# Nanobody substitutions against a Comamonadaceae LexA domain protein

The target is a LexA repressor DNA-binding domain-containing protein from Comamonadaceae.

Target sequence: MRAPSERSLQVLAFMREFLAENDQLPPACVIAKHFGWASANAAQEHINSLRGHGLVETNACGKLRFVRATPNATE

Starting nanobody, numbered sequentially along the chain: QVQLVESGGGVVQAGGSLRLSCAASGSGVIILVMAWYRQAPGNVRRLVAAIMTGDGKTNYEDSVRGRFTISRDNAENTVSLQMNSLKPEDTAIYYCNVFSYDDENFRGEDSWGQGTQVTVSS

Predicted starting complex, target first:
């Protein structure tokens, strides 16, 4: 498996910072706005790459989150 | 894995200045965010300042904005926090934090320094 691209890693870094401020990961449109991209599609491609690398996932509501180390001891 | 060595803490009078430094070392990682957190007695550890290594953008807690400056030396993987106009409420243990991509294990990882005490006397 190849490492994520440098730009995808910059997206990951932004997602980490956004989570710290907002208690959730940013949607594709917010990512695109931050990086100055004309379309959310470019951001979605990076999100898809990060998901394929196992770095982010979707929760039961379809919202993005960082991959959790364990399911949760409290179940 | 990333190993962090912090320095620069101490005791200072209100209105004074301190500069914290944190050197990061490790192989097989790409450093993405470098940050300082602090923890006062009886409180949770809270973000003070962060810098993204890709574009150099910074983020600050509201209470330190304009007084603290985070900076990074790319050549040495060292992050610094210049703390000016210090107040007694800035008293805390300050922790260096690095968020990195671990190329060996293919995951994001947070690493923490040992903590350095900053005490601001009135």
């Amino acid at each position: 498996m190849r490492a994520p691209s440098e730009r995808s890693l910059q997206v990951l870094a932004f997602m980490r910072e956004f989570l710290a401020e907002n208690d959730q990961l940013p949607p594709a449109c917010v990512i695109a706005k931050h990086f100055g991209w004309a379309s959310a599609n470019a951001a979605q491609e990076h999100i898809n790459s990060l998901r394929g690398h196992g770095l982010v996932e979707t929760n039961a509501c379809g919202k993005l989150r960082f991959v959790r180390a364990t399911p949760n001891a409290t179940e | 894995q990333v190993q962090l060595v912090e320095s620069g803490g101490g005791v200072v009078q209100a209105g004074g200045s301190l500069r914290l430094s944190c050197a990061a070392s490790g192989s097989g990682v790409i450093i993405l965010v470098m940050a300082w957190y602090r923890q006062a007695p009886g409180n949770v550890r809270r973000l003070v300042a962060a810098i993204m290594t890709g574009d150099g953008k910074t983020n600050y807690e509201d209470s330190v904005r304009g007084r603290f400056t985070i900076s990074r030396d790319n050549a040495e993987n060292t992050v610094s926090l210049q703390m000016n106009s210090l107040k007694p409420e800035d008293t805390a243990i300050y922790y260096c934090n690095v968020f990195s991509y671990d190329d060996e294990n293919f995951r994001g990882e947070d690493s923490w320094g040992q903590g350095t005490q900053v005490t601001v006397s009135s």

All structures are computer models, and their binding effects are predicted rather than measured.

## Phe99Met

The Phe99Met candidate has lower predicted affinity than the starting nanobody, which remains the incumbent. Neither docks reliably, so contacts cannot explain the cost of replacing this CDR3 aromatic ring with a flexible chain.

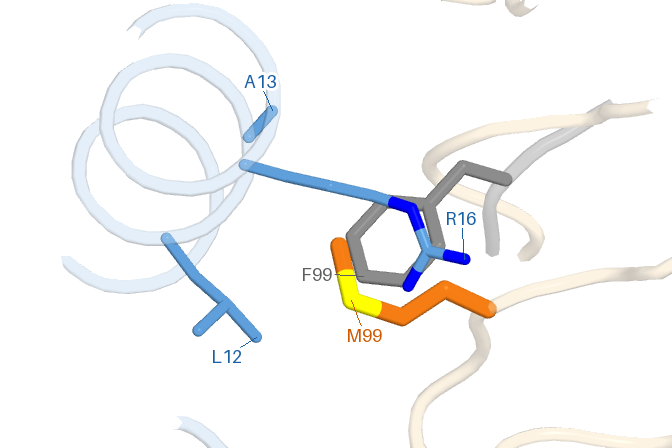
Phe99Met near target Leu12, Ala13 and Arg16, with the old side chain gray, the new one orange and target residues blue. Throughout, dashed lines are the polar contacts of just the one model drawn; only those that persist from model to model count as bonds in the text.

## Lys57Thr

Lys57Thr is predicted to behave much like the incumbent and is not retained. The shorter, uncharged CDR2 side chain only grazes target His34, and the incumbent offers no dependable pose for comparison.

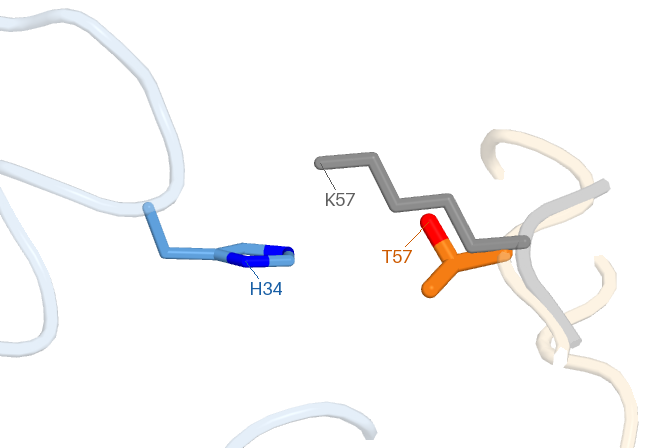
Lys57Thr beside target His34.

## Val33Ala

Following Val33Ala, the nanobody is expected to bind less tightly, and valine stays. The substitution trims a hydrophobic CDR1 side chain, but both poses are too uncertain to identify a lost contact.

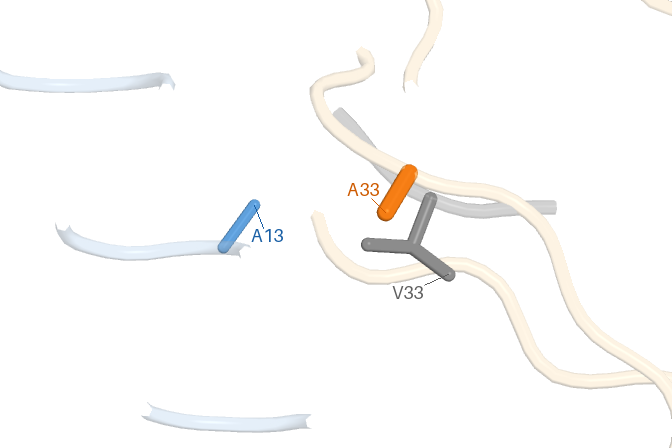
Val33Ala near target Ala13.

## Phe106Met/Gly108Leu

CDR3 is changed by Phe106Met/Gly108Leu, and the predicted result is greatly enhanced binding. This candidate becomes the incumbent. A defined interface now appears, with Met106 against target Met1 and Leu108 against target Leu12, Leu55 and Phe66. Leucine plausibly covers a hydrophobic patch that glycine cannot, although this comparison does not separate the substitutions.

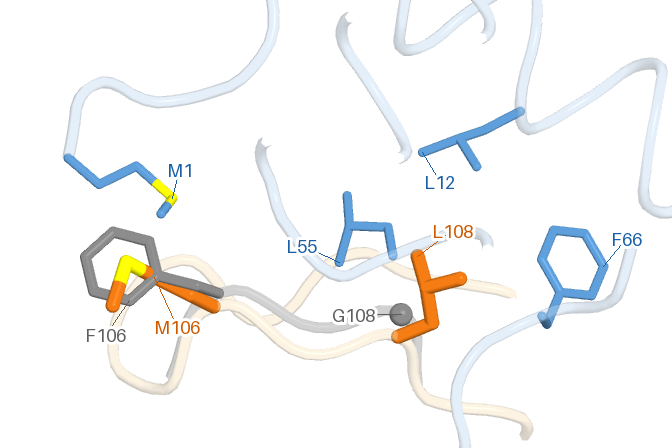
Phe106Met/Gly108Leu with target Met1, Leu12, Leu55 and Phe66.

## Leu108Arg

For Leu108Arg, predicted binding is lower, so leucine is kept. Arginine still touches target Phe66 and forms a hydrogen bond to the target Val67 backbone, but loses target Leu12 and Leu55. Binder Phe99 picks up the Leu12 contact. These gains apparently do not offset exchanging a well-fitted hydrophobic group for a charged one.

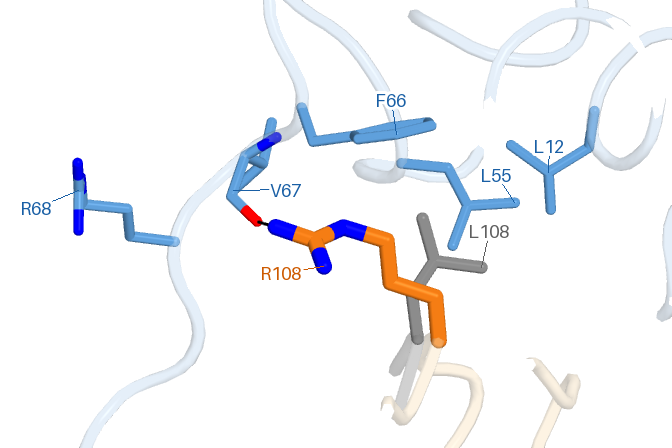
Leu108Arg with target Leu12, Leu55, Phe66, Val67 and Arg68.

## Asp110His

The Asp110His candidate has far lower predicted affinity than the incumbent and is dropped. Asp110 in CDR3 forms a salt bridge with target Arg16. Histidine lacks the negative charge, and the pose becomes uncertain, suggesting that this pairing helps anchor the nanobody.

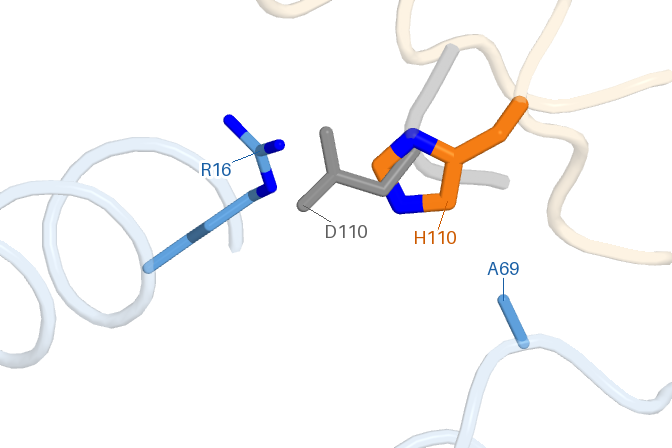
Asp110His near target Arg16 and Ala69.

## Phe99Gln

Phe99Gln behaves as a severely compromised binder in the model and is rejected. The incumbent's Phe99 lies against target Arg16 and Phe66, whereas glutamine gives no reliable docking. Since methionine also fared poorly in the starting background, the ring itself may matter between these arginine and aromatic neighbors.

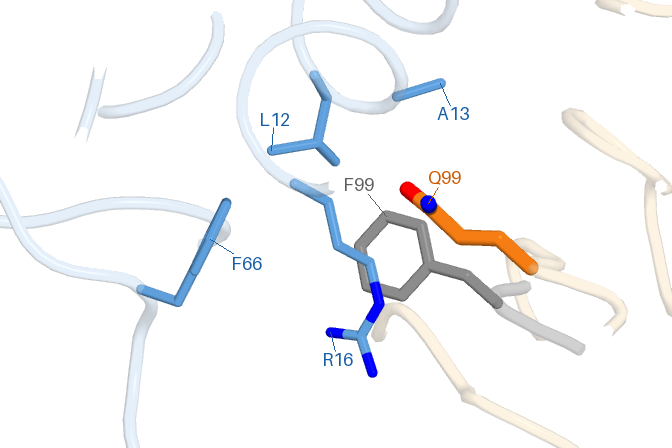
Phe99Gln with target Leu12, Ala13, Arg16 and Phe66.

## Gly54Asn/Asp110Ser

Following Gly54Asn/Asp110Ser, the nanobody is expected to bind far less tightly, and neither substitution is kept. Gly54 in CDR2 only brushes target Gln10, while Asp110 pairs with target Arg16. The candidate has no settled pose. Losing the salt bridge would fit the histidine result, but asparagine may contribute too.

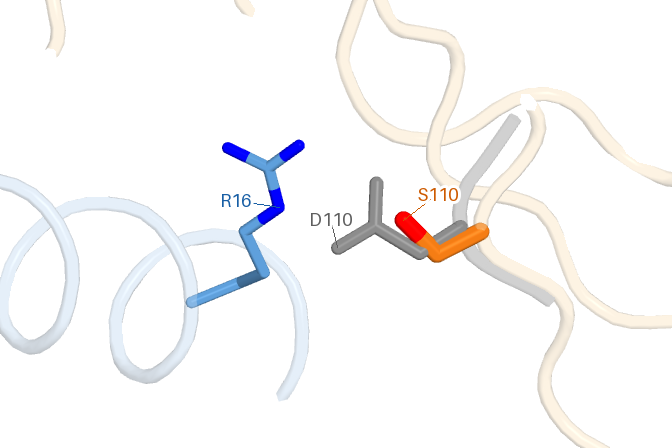
Asp110Ser near target Arg16.

## Met106Tyr

The binder is changed by Met106Tyr, with no net effect predicted, so methionine stays. Both side chains rest against Met1 in the target's N-terminal loop, a contact that appears to tolerate either a flexible chain or a ring.

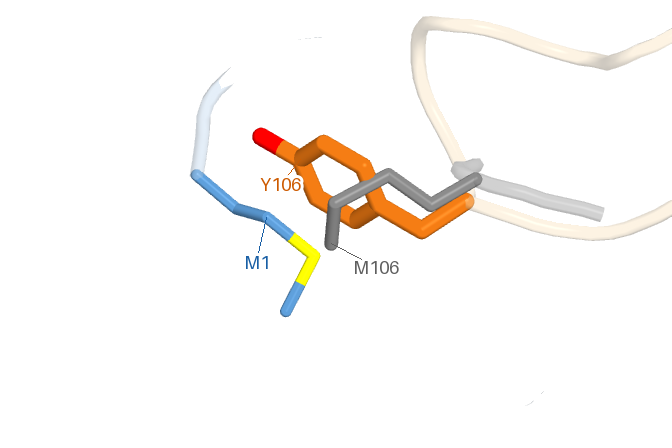
Met106Tyr beside target Met1.

## Ala50Gly/Met52Asp

For Ala50Gly/Met52Asp, predicted binding is about steady, and the incumbent stands. In CDR2, glycine loses alanine's contact with target Glu17. Aspartate gives up methionine's packing against target Ala13, Phe14 and Glu17, and brings a like charge close to that glutamate. New contacts may compensate: binder Leu32, Val33 and Phe99 reach target Ala13, Arg16 and Leu12, respectively.

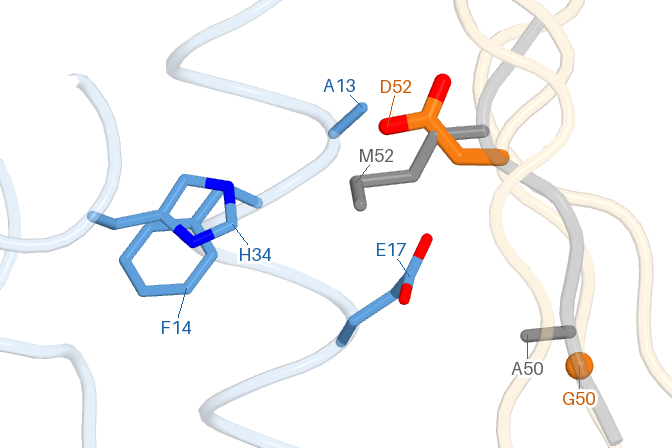
Ala50Gly/Met52Asp with target Ala13, Phe14, Glu17 and His34.

## Asn59Tyr

The Asn59Tyr candidate has lower predicted affinity than the incumbent and is not adopted. Asn59 in CDR2 makes a hydrogen bond to target Glu21. Tyrosine instead packs against target Glu17 and Glu21, while binder Val33 gains target Arg16. This acidic edge seems better served by the hydrogen bond than by added bulk.

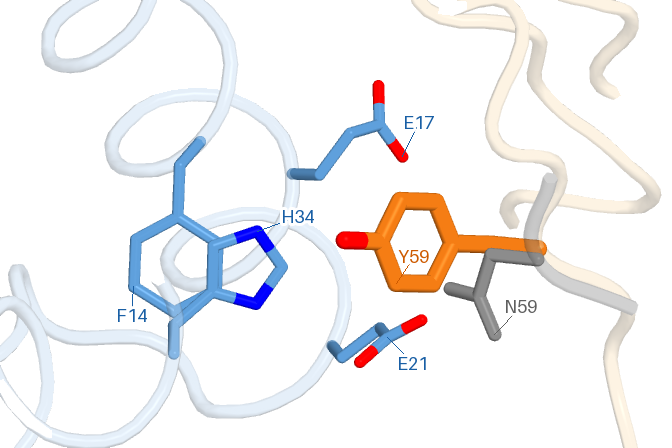
Asn59Tyr with target Phe14, Glu17, Glu21 and His34.

## Val33Ser/Asn105Tyr

Val33Ser/Asn105Tyr is modelled as a weaker binder and is discarded. Val33 packs against target Ala13 and Glu17, whereas serine only skims target Arg16. Neither residue at CDR3 position 105 holds a steady contact, and binder Lys57 newly meets target His34. Lost packing at position 33 is a plausible cause, though the pair cannot establish it.

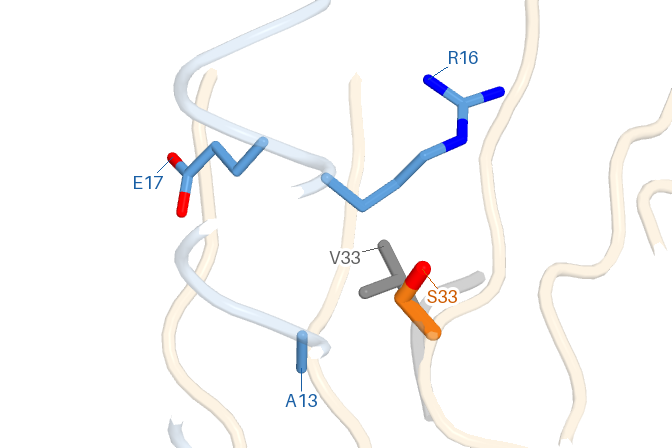
Val33Ser with target Ala13, Arg16 and Glu17.

## Val33Ser

Following Val33Ser alone, the nanobody is expected to bind less tightly, and valine is retained. Serine makes no lasting target contact, and new packing and hydrogen bonding between binder Asn59 and target Glu17 do not make up the difference. Together with the alanine result, this suggests that position 33 needs hydrophobic bulk.

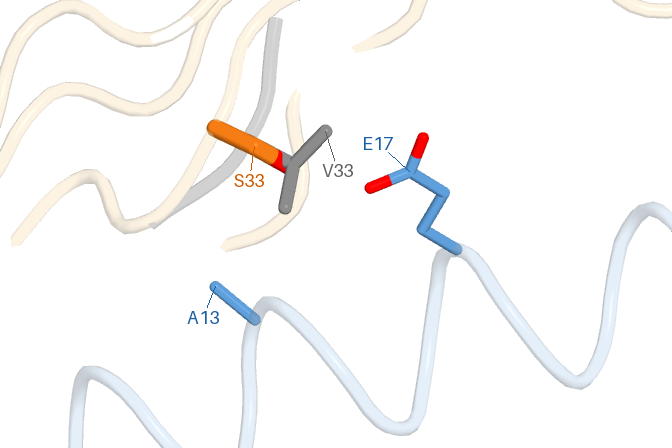
Val33Ser near target Ala13 and Glu17.

## Leu108Val

The binder is changed by Leu108Val, and a large impairment is predicted, so Leu108 remains. Valine keeps the contact with target Leu12 but loses target Leu55 and Phe66. It costs more than the longer arginine did, implying that reach matters here as well as hydrophobicity.

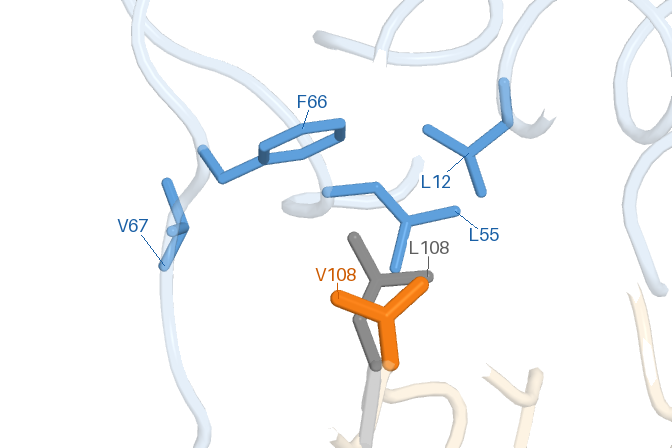
Leu108Val with target Leu12, Leu55, Phe66 and Val67.

## Gly54Asn/Phe99Arg

For Gly54Asn/Phe99Arg, predicted binding is much lower, and the pair is rejected. Gly54's slight touch on target Gln10 and Phe99's packing against target Arg16 and Phe66 give way to an unresolved pose. Arginine removes the ring and could repel target Arg16, but asparagine's share of the loss is unknown.

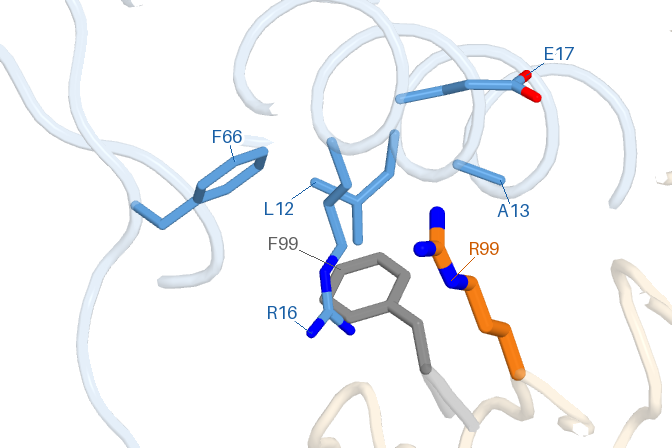
Phe99Arg with target Leu12, Ala13, Arg16, Glu17 and Phe66.

## Tyr101Gly

The Tyr101Gly candidate has far lower predicted affinity than the incumbent, which is kept. Tyr101 in CDR3 covers target Pro4, Leu9 and Leu55. With glycine, docking becomes unreliable, probably because this nonpolar surface is left uncovered and the loop gains flexibility.

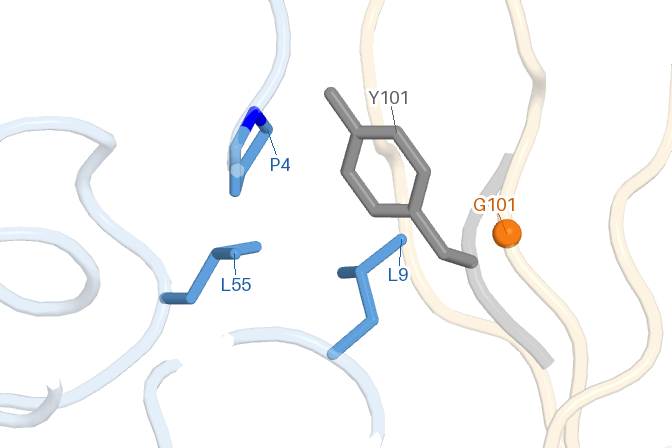
Tyr101Gly with target Pro4, Leu9 and Leu55.

## Gly54Leu

Gly54Leu behaves as an improved binder in the model and becomes the incumbent. Where glycine hardly meets target Gln10, leucine packs against both Leu9 and Gln10 on the target helix. The gain likely comes from filling unused space with a nonpolar side chain.

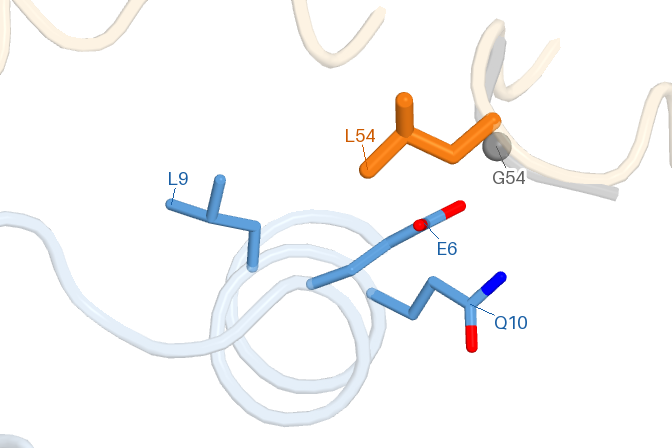
Gly54Leu with target Glu6, Leu9 and Gln10.

## Val33Leu

Following Val33Leu, the nanobody is expected to bind more tightly, and the substitution is carried forward. Valine contacts target Ala13 in the incumbent, while the longer leucine reaches target Arg16 and Glu17, presumably along their aliphatic portions. The binder framework also engages, with Tyr37 against target Ala20 and Leu47 against target Ala20 and Glu21. The benefit may therefore include better seating along the helix.

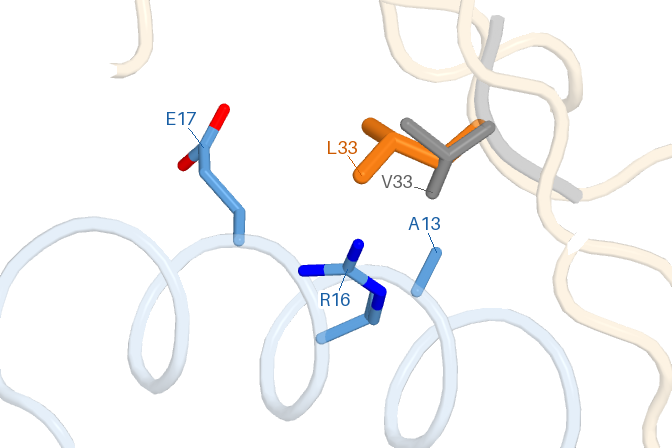
Val33Leu with target Ala13, Arg16 and Glu17.

## Final design

The best design carries Val33Leu/Gly54Leu/Phe106Met/Gly108Leu. Its predicted binding is far better than that of the starting nanobody, and its interface is modelled with confidence.

Final sequence: QVQLVESGGGVVQAGGSLRLSCAASGSGVIILLMAWYRQAPGNVRRLVAAIMTLDGKTNYEDSVRGRFTISRDNAENTVSLQMNSLKPEDTAIYYCNVFSYDDENMRLEDSWGQGTQVTVSS

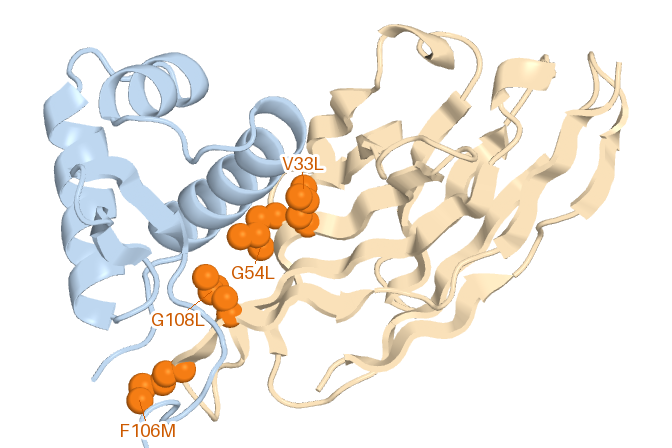
The final complex, with the target pale blue, the binder pale orange and side chains that differ from the start as orange spheres.

## What the predictions favor

The predictions favor nonpolar coverage of target Pro4, Leu9, Leu12, Leu55 and Phe66 by CDR3. This calls for leucine's length and hydrophobicity at binder position 108 and for aromatic rings at 99 and 101. Target Arg16 is the main polar anchor, pairing with the negative charge of binder Asp110 and forming hydrogen bonds with binder Tyr37 and Asn97.

Along the target helix from Leu9 to Glu21, the models prefer leucine at binder positions 33 and 54, and hydrogen-bonding Asn59 opposite target Glu21. Binder Ile30 and Leu32 add nonpolar contact with target Leu9. Positions 50, 52 and 106 appear more tolerant, although the first two were only varied together.

The changes to avoid are removing the charge at binder position 110, losing the rings at 99 or 101, shortening or charging Leu108, shrinking position 33, and replacing the hydrogen bond at 59 with aromatic bulk.